# A nanobody on a helix and strand edge of a DUF503 domain protein

The target is a DUF503 domain-containing protein from a Syntrophomonadaceae bacterium, and the binder is a nanobody. The site poses a mixed chemical problem. A helix offers polar and acidic side chains beside an exposed aromatic ring, a neighboring strand offers greasy side chains and another acid, and a loop joins the two. A binder must cover the greasy parts, satisfy the polar ones and avoid crowding acid against acid. Structures and outcomes here are all computed by a model, not measured; they are plausible but unverified.

Target: MLILYGTIEIFMPYSNSLKAKRKIVNSLVDRLRKRVNLSISEVDYHDLWQRSLIGFAIVNSNQKELEKYVTYINDTLFNYFSDIEITAFDYDIISIENN

Starting binder: QVQLVESGGGLVQAGGSLRLSCAVSGRNSNPYFMGWFRQAPGKEREFVAGINSDGDIIYVADSAKGRFTISRDNAKNSVYLQMDSLKPEDTALYYCAAANAVSPLTLPRPEGYKYWGQGTQVTVSS

The two are predicted to dock like this:
């Protein structure tokens, strides 16, 4: 069993309220959930107008499928969220086996 | 970790051609975004061309349009810059760069790229 897990840190230079930030973050999270079978949520900076840290995890048996999902996430961010900065995008893949 | 090694630079006469190569290795041999930057003496690094992991060409600098072509071969873990109709103004150190993610807002900024090669020199004589 393989688990891809990671974080996406974003800066939203045009967000001028918590309401504006949450609209962007919710739209991002919702769009990714529709395209990818993943667990995803904001995990830090909840009270900041212009920053968010988003955590995600994907389970699969195939590493190449997990890598395709990373491409999919990046395509979504680039094409649909053009007014944000991606300040960090970190992920790793772990293998979990029965003993 | 991503490691980038450029090759294919050299001395060429104006009007000539060069093909730069960037070999990608390490834990992630297929980063989402790859690009070429160049730096002439006394100038800042300039974004030349960029390509995503789907093979879509995302950017080509106005100074390079019609002359330079970026391409990517994911099976060979390599990115190329075909440079035709070279001019003395193209003389620079050319860097391969990679990012796990990139946005349209920061696309041309060197700060948006986590991984860099050491550069390959291109010198175009008049």
């Amino acid at each position: 069993m393989l688990i891809l897990y990671g974080t996406i840190e974003i800066f939203m230079p045009y967000s001028n309220s918590l309401k504006a930030k949450r609209k962007i973050v919710n739209s991002l999270v919702d769009r990714l959930r529709k395209r990818v079978n993943l667990s995803i949520s904001e995990v830090d900076y909840h009270d900041l107008w212009q920053r968010s840290l988003i955590g995600f995890a994907i389970v699969n048996s195939n590493q190449k499928e997990l890598e395709k999902y990373v491409t999919y996430i990046n395509d979504t961010l680039f094409n649909y969220f053009s007014d944000i900065e991606i300040t960090a995008f970190d992920y790793d893949i772990i293998s979990i086996e029965n003993n | 970790q991503v490691q980038l090694v450029e090759s294919g630079g050299g001395l060429v006469q104006a009007g000539g051609s060069l093909r730069l190569s960037c070999a990608v290795s390490g834990r992630n041999s297929n980063p989402y975004f790859m690009g070429w930057f160049r730096q002439a003496p006394g100038k800042e690094r300039e974004f030349v061309a960029g390509i995503n992991s789907d093979g879509d060409i995302i950017y080509v600098a106005d100074s390079a349009k019609g002359r330079f072509t970026i391409s990517r071969d994911n099976a060979k873990n390599s990115v190329y810059l075909q440079m035709d109709s070279l001019k003395p103004e193209d003389t620079a150190l050319y860097y391969c760069a990679a990012a796990n993610a990139v946005s349209p807002l920061t696309l041309p900024r060197p700060e948006g790229y986590k991984y860099w090669g050491q550069g390959t020199q291109v010198t175009v004589s008049s």

Residues are numbered sequentially along each chain.

## The starting contacts

In CDR1, binder Y32 lies on target helix residues T71, N74 and D75 and hydrogen-bonds to D75. In CDR2, S53 hydrogen-bonds to T71, I58 covers F78, and D54 sits uncomfortably near D75, acid facing acid. CDR3 supplies the rest: A101 rests on I86 and F89 of the strand, L105 reaches P13 and the D83–E85 stretch, and R109 forms a salt bridge with E85.

## CDR2 and CDR3 across helix and strand

The first candidate combines S53T + I58T + A101Y + P104R. The old S53 bonds to T71, I58 and P104 both cover F78, with P104 also touching S82, and A101 makes a small contact with the strand. The predicted effect is positive, so all four edits carry forward. Y101 now spans I86 through F89 and bonds to the backbone of T87, while R104 bonds to the backbone of F78. T53 only grazes T71, and T58 touches nothing steadily. The broad aromatic ring probably suits the greasy strand better than alanine's methyl, though the four edits are not separated.

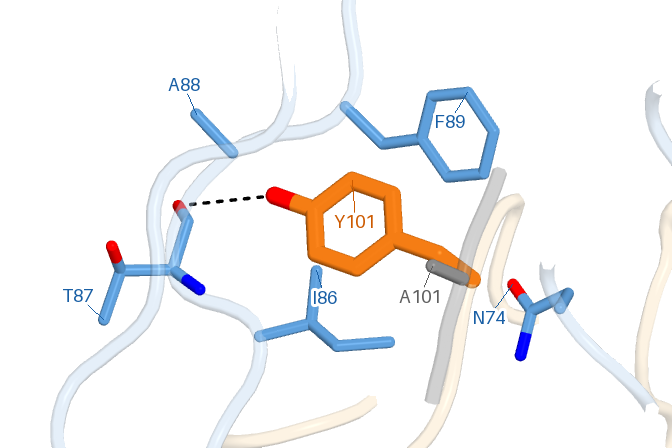
A101Y near target residues N74, I86, T87, A88 and F89, with the old side chain gray, the new one orange and the target blue. Each close-up shows one of several predicted models, with close polar atoms joined by dashes; some don't hold up in repeat predictions, and the text doesn't count them.

The next candidate carries Y101P + L107V + G112A. In the incumbent, Y101 covers the strand, L107 lies on F78, and G112 has no steady contact. The trio is predicted to destabilize the complex strongly, and the incumbent stays. The model finds no trustworthy placement, so new contacts cannot be read. Proline's lack of an aromatic ring and hydroxyl is one likely factor.

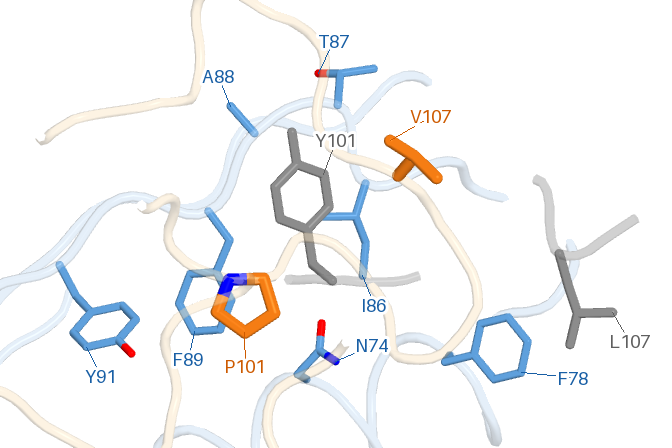
Y101P and L107V near target residues N74, F78, I86, T87, A88, F89 and Y91.

N52S + N100Y + R104P follows. N52 hydrogen-bonds to D75, N100 lightly touches N74, and R104 bonds to the backbone of F78 while covering F78 and S82. The edits are predicted to be very harmful, and none is kept. The binding arrangement is left unresolved. P104 was tolerated in the starting design, so it is unlikely to be the whole cause; the contacts do not say which partner matters.

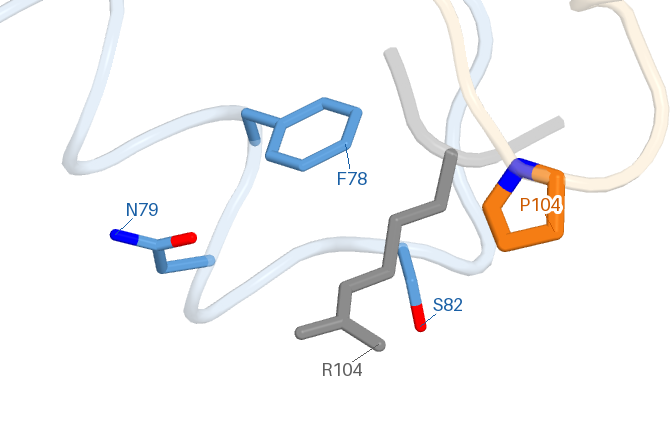
R104P near target residues F78, N79 and S82.

## The loop at D83 and I84

This candidate joins I57Q + S103H + L105I. I57 lies on D75 and F78; S103 bonds to the backbone of I84 and touches E85 and I86; L105 fills the space by P13, D83 and I84. The predicted effect is strongly negative, and the incumbent is unchanged. No reliable pose emerges. Swapping greasy I57 for a polar amide beside F78 may contribute, but the edits are not isolated.

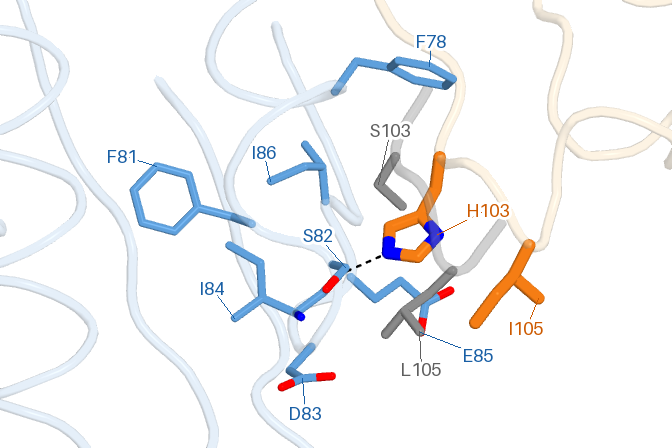
S103H and L105I near target residues F78, F81, S82, D83, I84, E85 and I86.

D54Y + V102P + L105N tests the same loop from another side. D54 only grazes T71, V102 covers F78 and makes a backbone hydrogen bond to N74, and L105 sits by P13, D83 and I84. Together the edits are predicted to destabilize the complex by a wide margin, and they are dropped. The model cannot place the binder dependably. Proline has no backbone N–H to offer, and asparagine is less greasy than leucine; either could hurt.

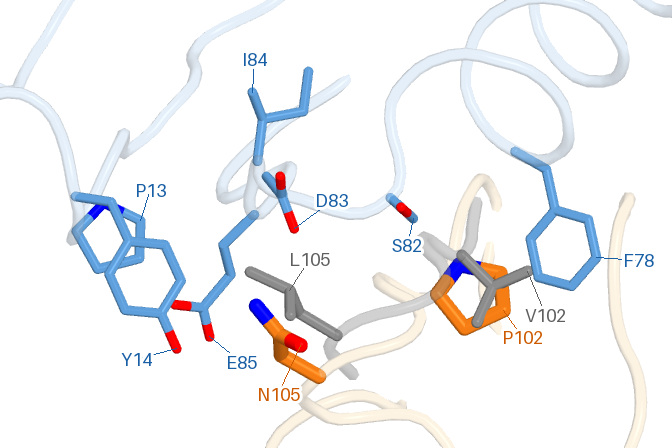
L105N and V102P near target residues P13, Y14, F78, S82, D83, I84 and E85.

## Y32 on the helix and R109 by the acid

Y32L + R104S + R109T alters three anchors. Y32 covers T71, N74 and D75 and bonds to D75 and its backbone; R104 bonds to the backbone of F78; R109 pairs with E85. The candidate is predicted to be severely harmful, leaving the incumbent in place. Its pose is too uncertain to list contacts. Leucine and threonine cannot replace the tyrosine's hydroxyl or the arginine's charge, a plausible shared reason.

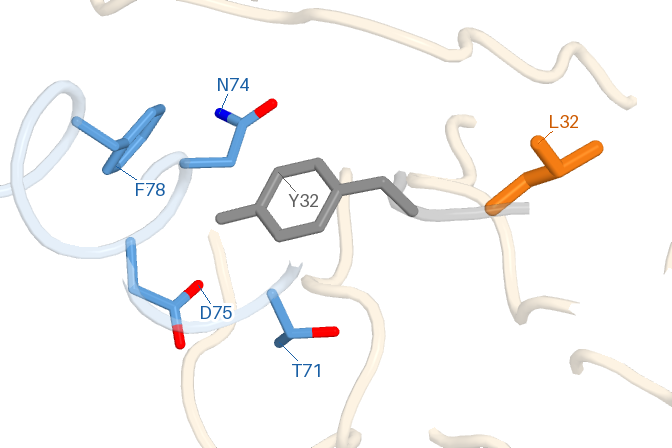
Y32L laid onto the earlier design's pose, near target residues T71, N74, D75 and F78.

Next comes S103R + L107M + R109Y. S103 bonds to the backbone of I84, L107 covers F78, and R109 pairs with E85. A large negative effect is predicted, and the edits go no further. Once more the model commits to no arrangement. Tyrosine at 109 gives up the positive charge facing E85, which may matter even with a new arginine at 103.

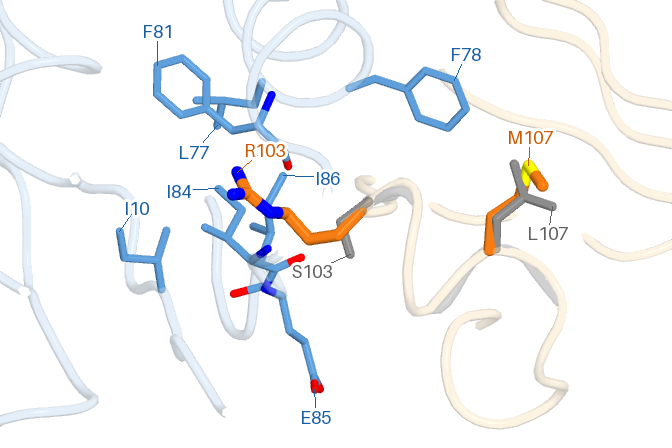
S103R and L107M laid onto the earlier design's pose, near target residues I10, L77, F78, F81, I84, E85 and I86.

## The I86–F89 strand and the neighboring helix

Y101F + L105F + L107F places three phenylalanines in CDR3. Y101 spans the strand and bonds to the backbone of T87, L105 sits by P13, D83 and I84, and L107 lies on F78. The set is predicted to be harmless, about level with the incumbent, which is retained. The pose shifts: F101 still covers I86, A88 and F89 but loses its hydrogen bond, F105 moves to E85, and F107 loses steady contact. N28 gains a bond to Y91, while N52 and Y32 lose bonds to D75 or its backbone. The retained ring at 101 may help offset the lost hydroxyl.

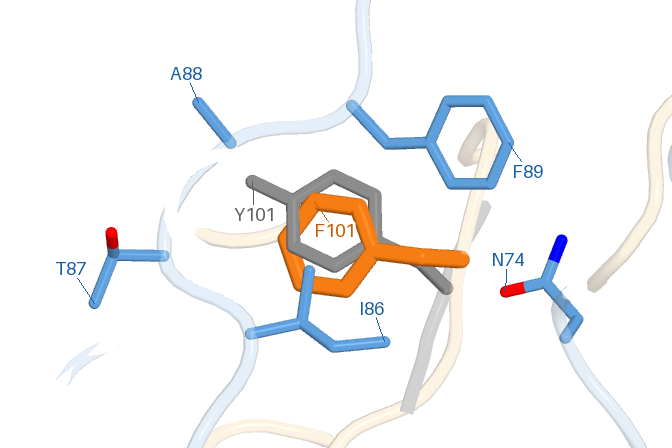
Y101F near target residues N74, I86, T87, A88 and F89.

Y32P + S103F + L105K returns to the helix and loop. Y32 holds T71, N74 and D75, S103 bonds to the backbone of I84, and L105 fills the pocket by P13. The predicted effect is heavily negative, so the incumbent survives. No dependable interface can be described. Proline offers neither the ring nor the hydroxyl that Y32 uses.

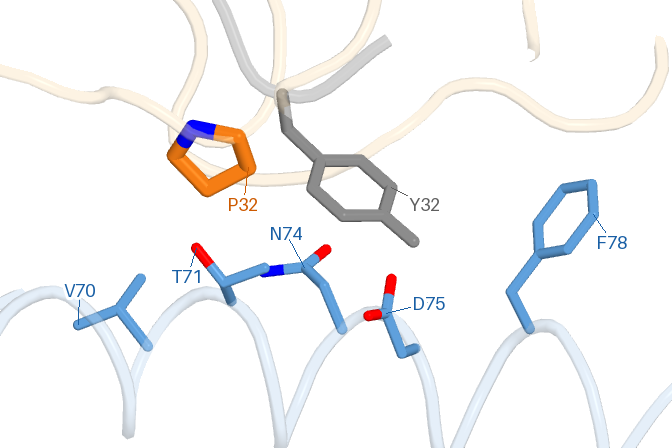
Y32P near target residues V70, T71, N74, D75 and F78.

Y32P appears again, now with D56Q + I57V + R104T. D56 is an acid near the target's D75, I57 covers D75 and F78, and R104 bonds to the backbone of F78. The combination is predicted to destabilize the complex greatly, and nothing is adopted. The placement stays undefined. Easing the D56–D75 repulsion does not rescue the set, perhaps because Y32's polar and aromatic contacts are missing.

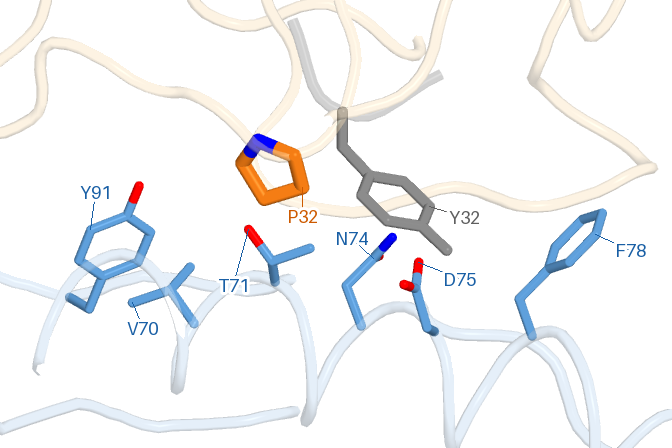
Y32P near target residues V70, T71, N74, D75, F78 and Y91.

## CDR1, CDR2 and the E85 corner

N30F + T53W + L105R + P108L begins from two residues without steady contacts, N30 and P108, along with T53, which grazes T71, and L105 by the loop. The predicted effect is strongly negative, and the incumbent holds. Here a pose is resolved, but shifted: F30 covers E67, V70, Y91 and I93, W53 covers T71, and R105 pairs with E85. Y32 and N52 lose hydrogen bonds at D75. These contacts do not fully explain so large a drop.

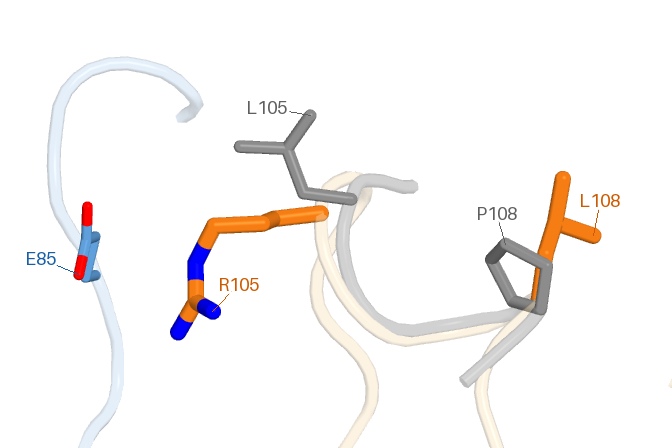
L105R and P108L, with the old binder laid onto the new pose, near target residue E85.

Y32S + Y101R + L107Y changes both tyrosine anchors, on helix and strand, and the leucine over F78. The candidate is predicted to be very harmful and is set aside. The model offers no firm pose. Serine keeps a hydroxyl at 32 but loses the ring, so a hydroxyl alone may not suffice there.

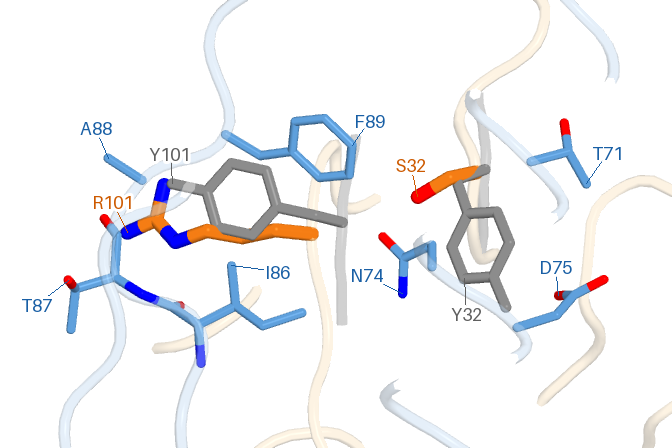
Y101R and Y32S laid onto the earlier design's pose, near target residues T71, N74, D75, I86, T87, A88 and F89.

Y32H + I57Y + Y101E again replaces both tyrosines, together with I57 on D75 and F78. It is predicted to destabilize the complex strongly, and the incumbent remains. New contacts are indeterminate. A charged glutamate is a poor match for the greasy I86, A88 and F89.

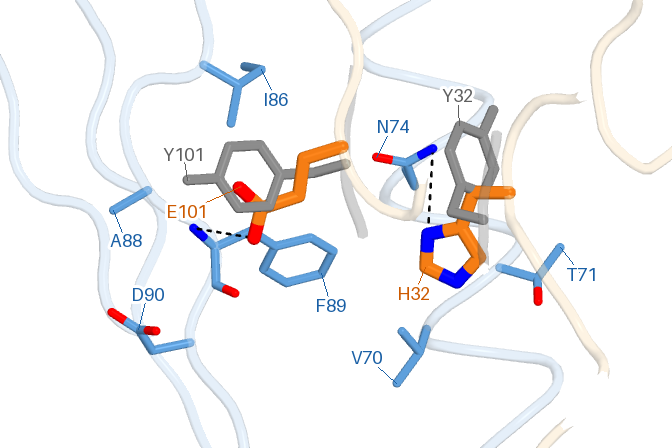
Y101E and Y32H near target residues V70, T71, N74, I86, A88, F89 and D90.

## Helix polarity and the CDR3 tip

Y32K + D54E + L107F + R109P affects the tyrosine on the helix, the acid grazing T71, the leucine over F78 and the arginine paired with E85. A severe negative effect is predicted, and no edit is retained. The interface cannot be assigned. Losing R109's charge beside E85 is a likely contributor, though not an isolated one.

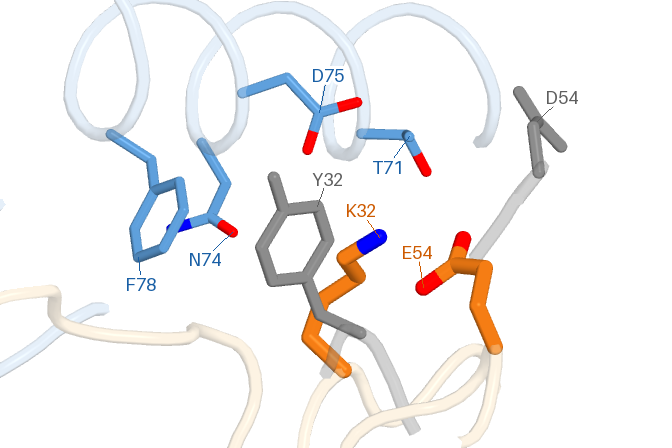
Y32K and D54E near target residues T71, N74, D75 and F78.

T58I + Y101L + L105R restores the starting isoleucine at 58, where T58 has no steady contact, and replaces Y101 on the strand and L105 by the loop. The trio is predicted to be profoundly harmful, so the incumbent stands. Its pose remains ambiguous. Leucine is greasy but not aromatic, and cannot make tyrosine's hydrogen bond to T87.

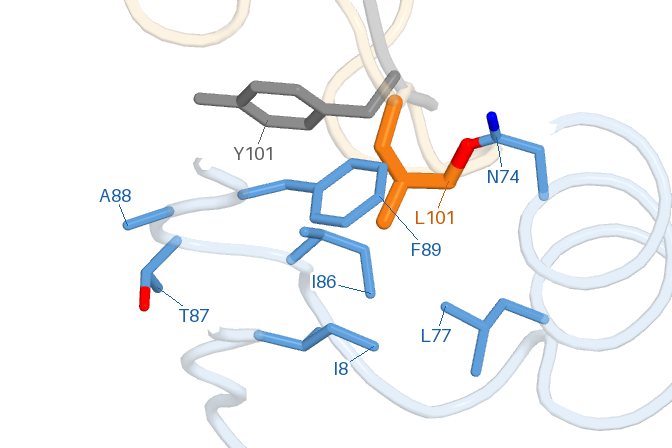
Y101L near target residues I8, N74, L77, I86, T87, A88 and F89.

Y32P + T53S + S103E + R104M removes the helix tyrosine, restores S53, and changes S103 by I84–I86 and R104 on F78. The predicted effect is sharply negative, and the incumbent is kept. The model gives no settled interface. An acid at 103 would sit in a region that already contains E85, a likely source of repulsion.

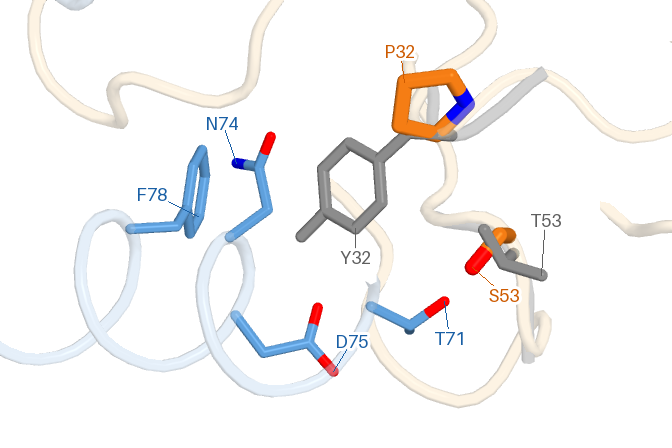
Y32P and T53S laid onto the earlier design's pose, near target residues T71, N74, D75 and F78.

T53V + D54S + R104Q starts from two residues that only graze T71 and from R104, which bonds to the backbone of F78 and covers F78 and S82. It is predicted to be helpful, and all three edits carry forward. V53 now covers T71, S54 lightly touches D75, and Q104 keeps R104's contacts. Removing D54's negative charge near D75 may help, but the edits' shares are unknown.

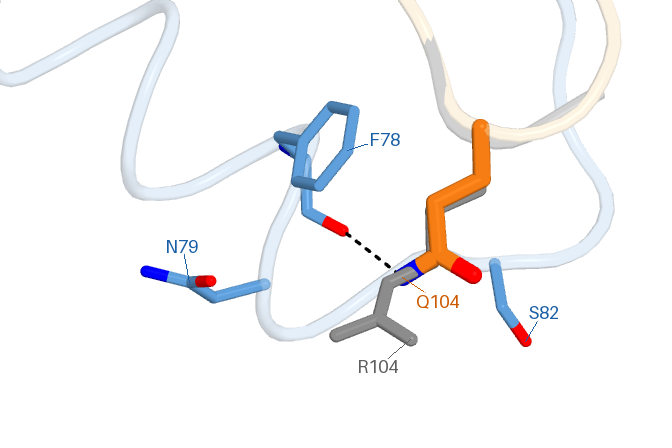
R104Q near target residues F78, N79 and S82.

## What this target wants from a binder

The overall best design is this incumbent, carrying T58 and Y101 from the first candidate and V53, S54 and Q104 from the most recent one.

Final binder: QVQLVESGGGLVQAGGSLRLSCAVSGRNSNPYFMGWFRQAPGKEREFVAGINVSGDITYVADSAKGRFTISRDNAKNSVYLQMDSLKPEDTALYYCAAANYVSQLTLPRPEGYKYWGQGTQVTVSS

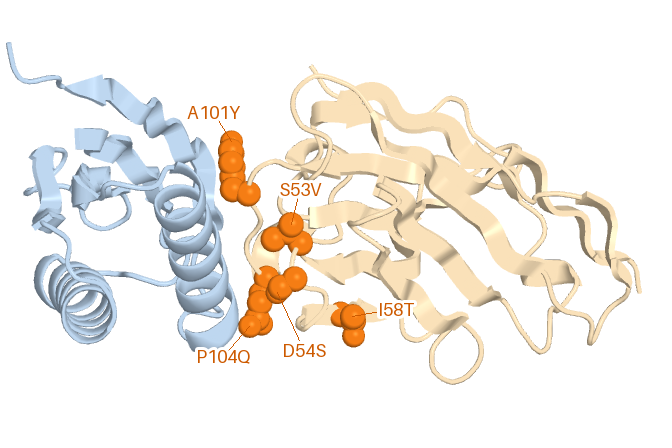
The whole final complex, target pale blue and binder pale orange, with side chains that differ from the start as orange spheres.

The predictions favor an aromatic residue at 101 over the I86–F89 strand. Tyrosine serves in the best design, and phenylalanine appears tolerable in company; proline, arginine, glutamate and leucine all occur in poor combinations. They also favor keeping Y32 on T71, N74 and D75, since every candidate replacing it fares far worse, though never as a single edit.

Around F78, the model favors greasy I57, V102 and L107, with a long polar side chain at 104: arginine and glutamine both appear in improved designs. At the loop, small S103 and greasy L105 are the safer choices, although phenylalanine at 105 is tolerated in one set. R109 is worth keeping as a positive partner for E85.

In CDR2, small V53 and uncharged S54 suit the best design, and N52 keeps its hydrogen bond to D75. Extra acid near D75 or E85 is best avoided; D56 remains close to D75, and whether replacing it alone would help is unresolved. Because the edits came in groups, these are preferences to test one at a time, not settled rules.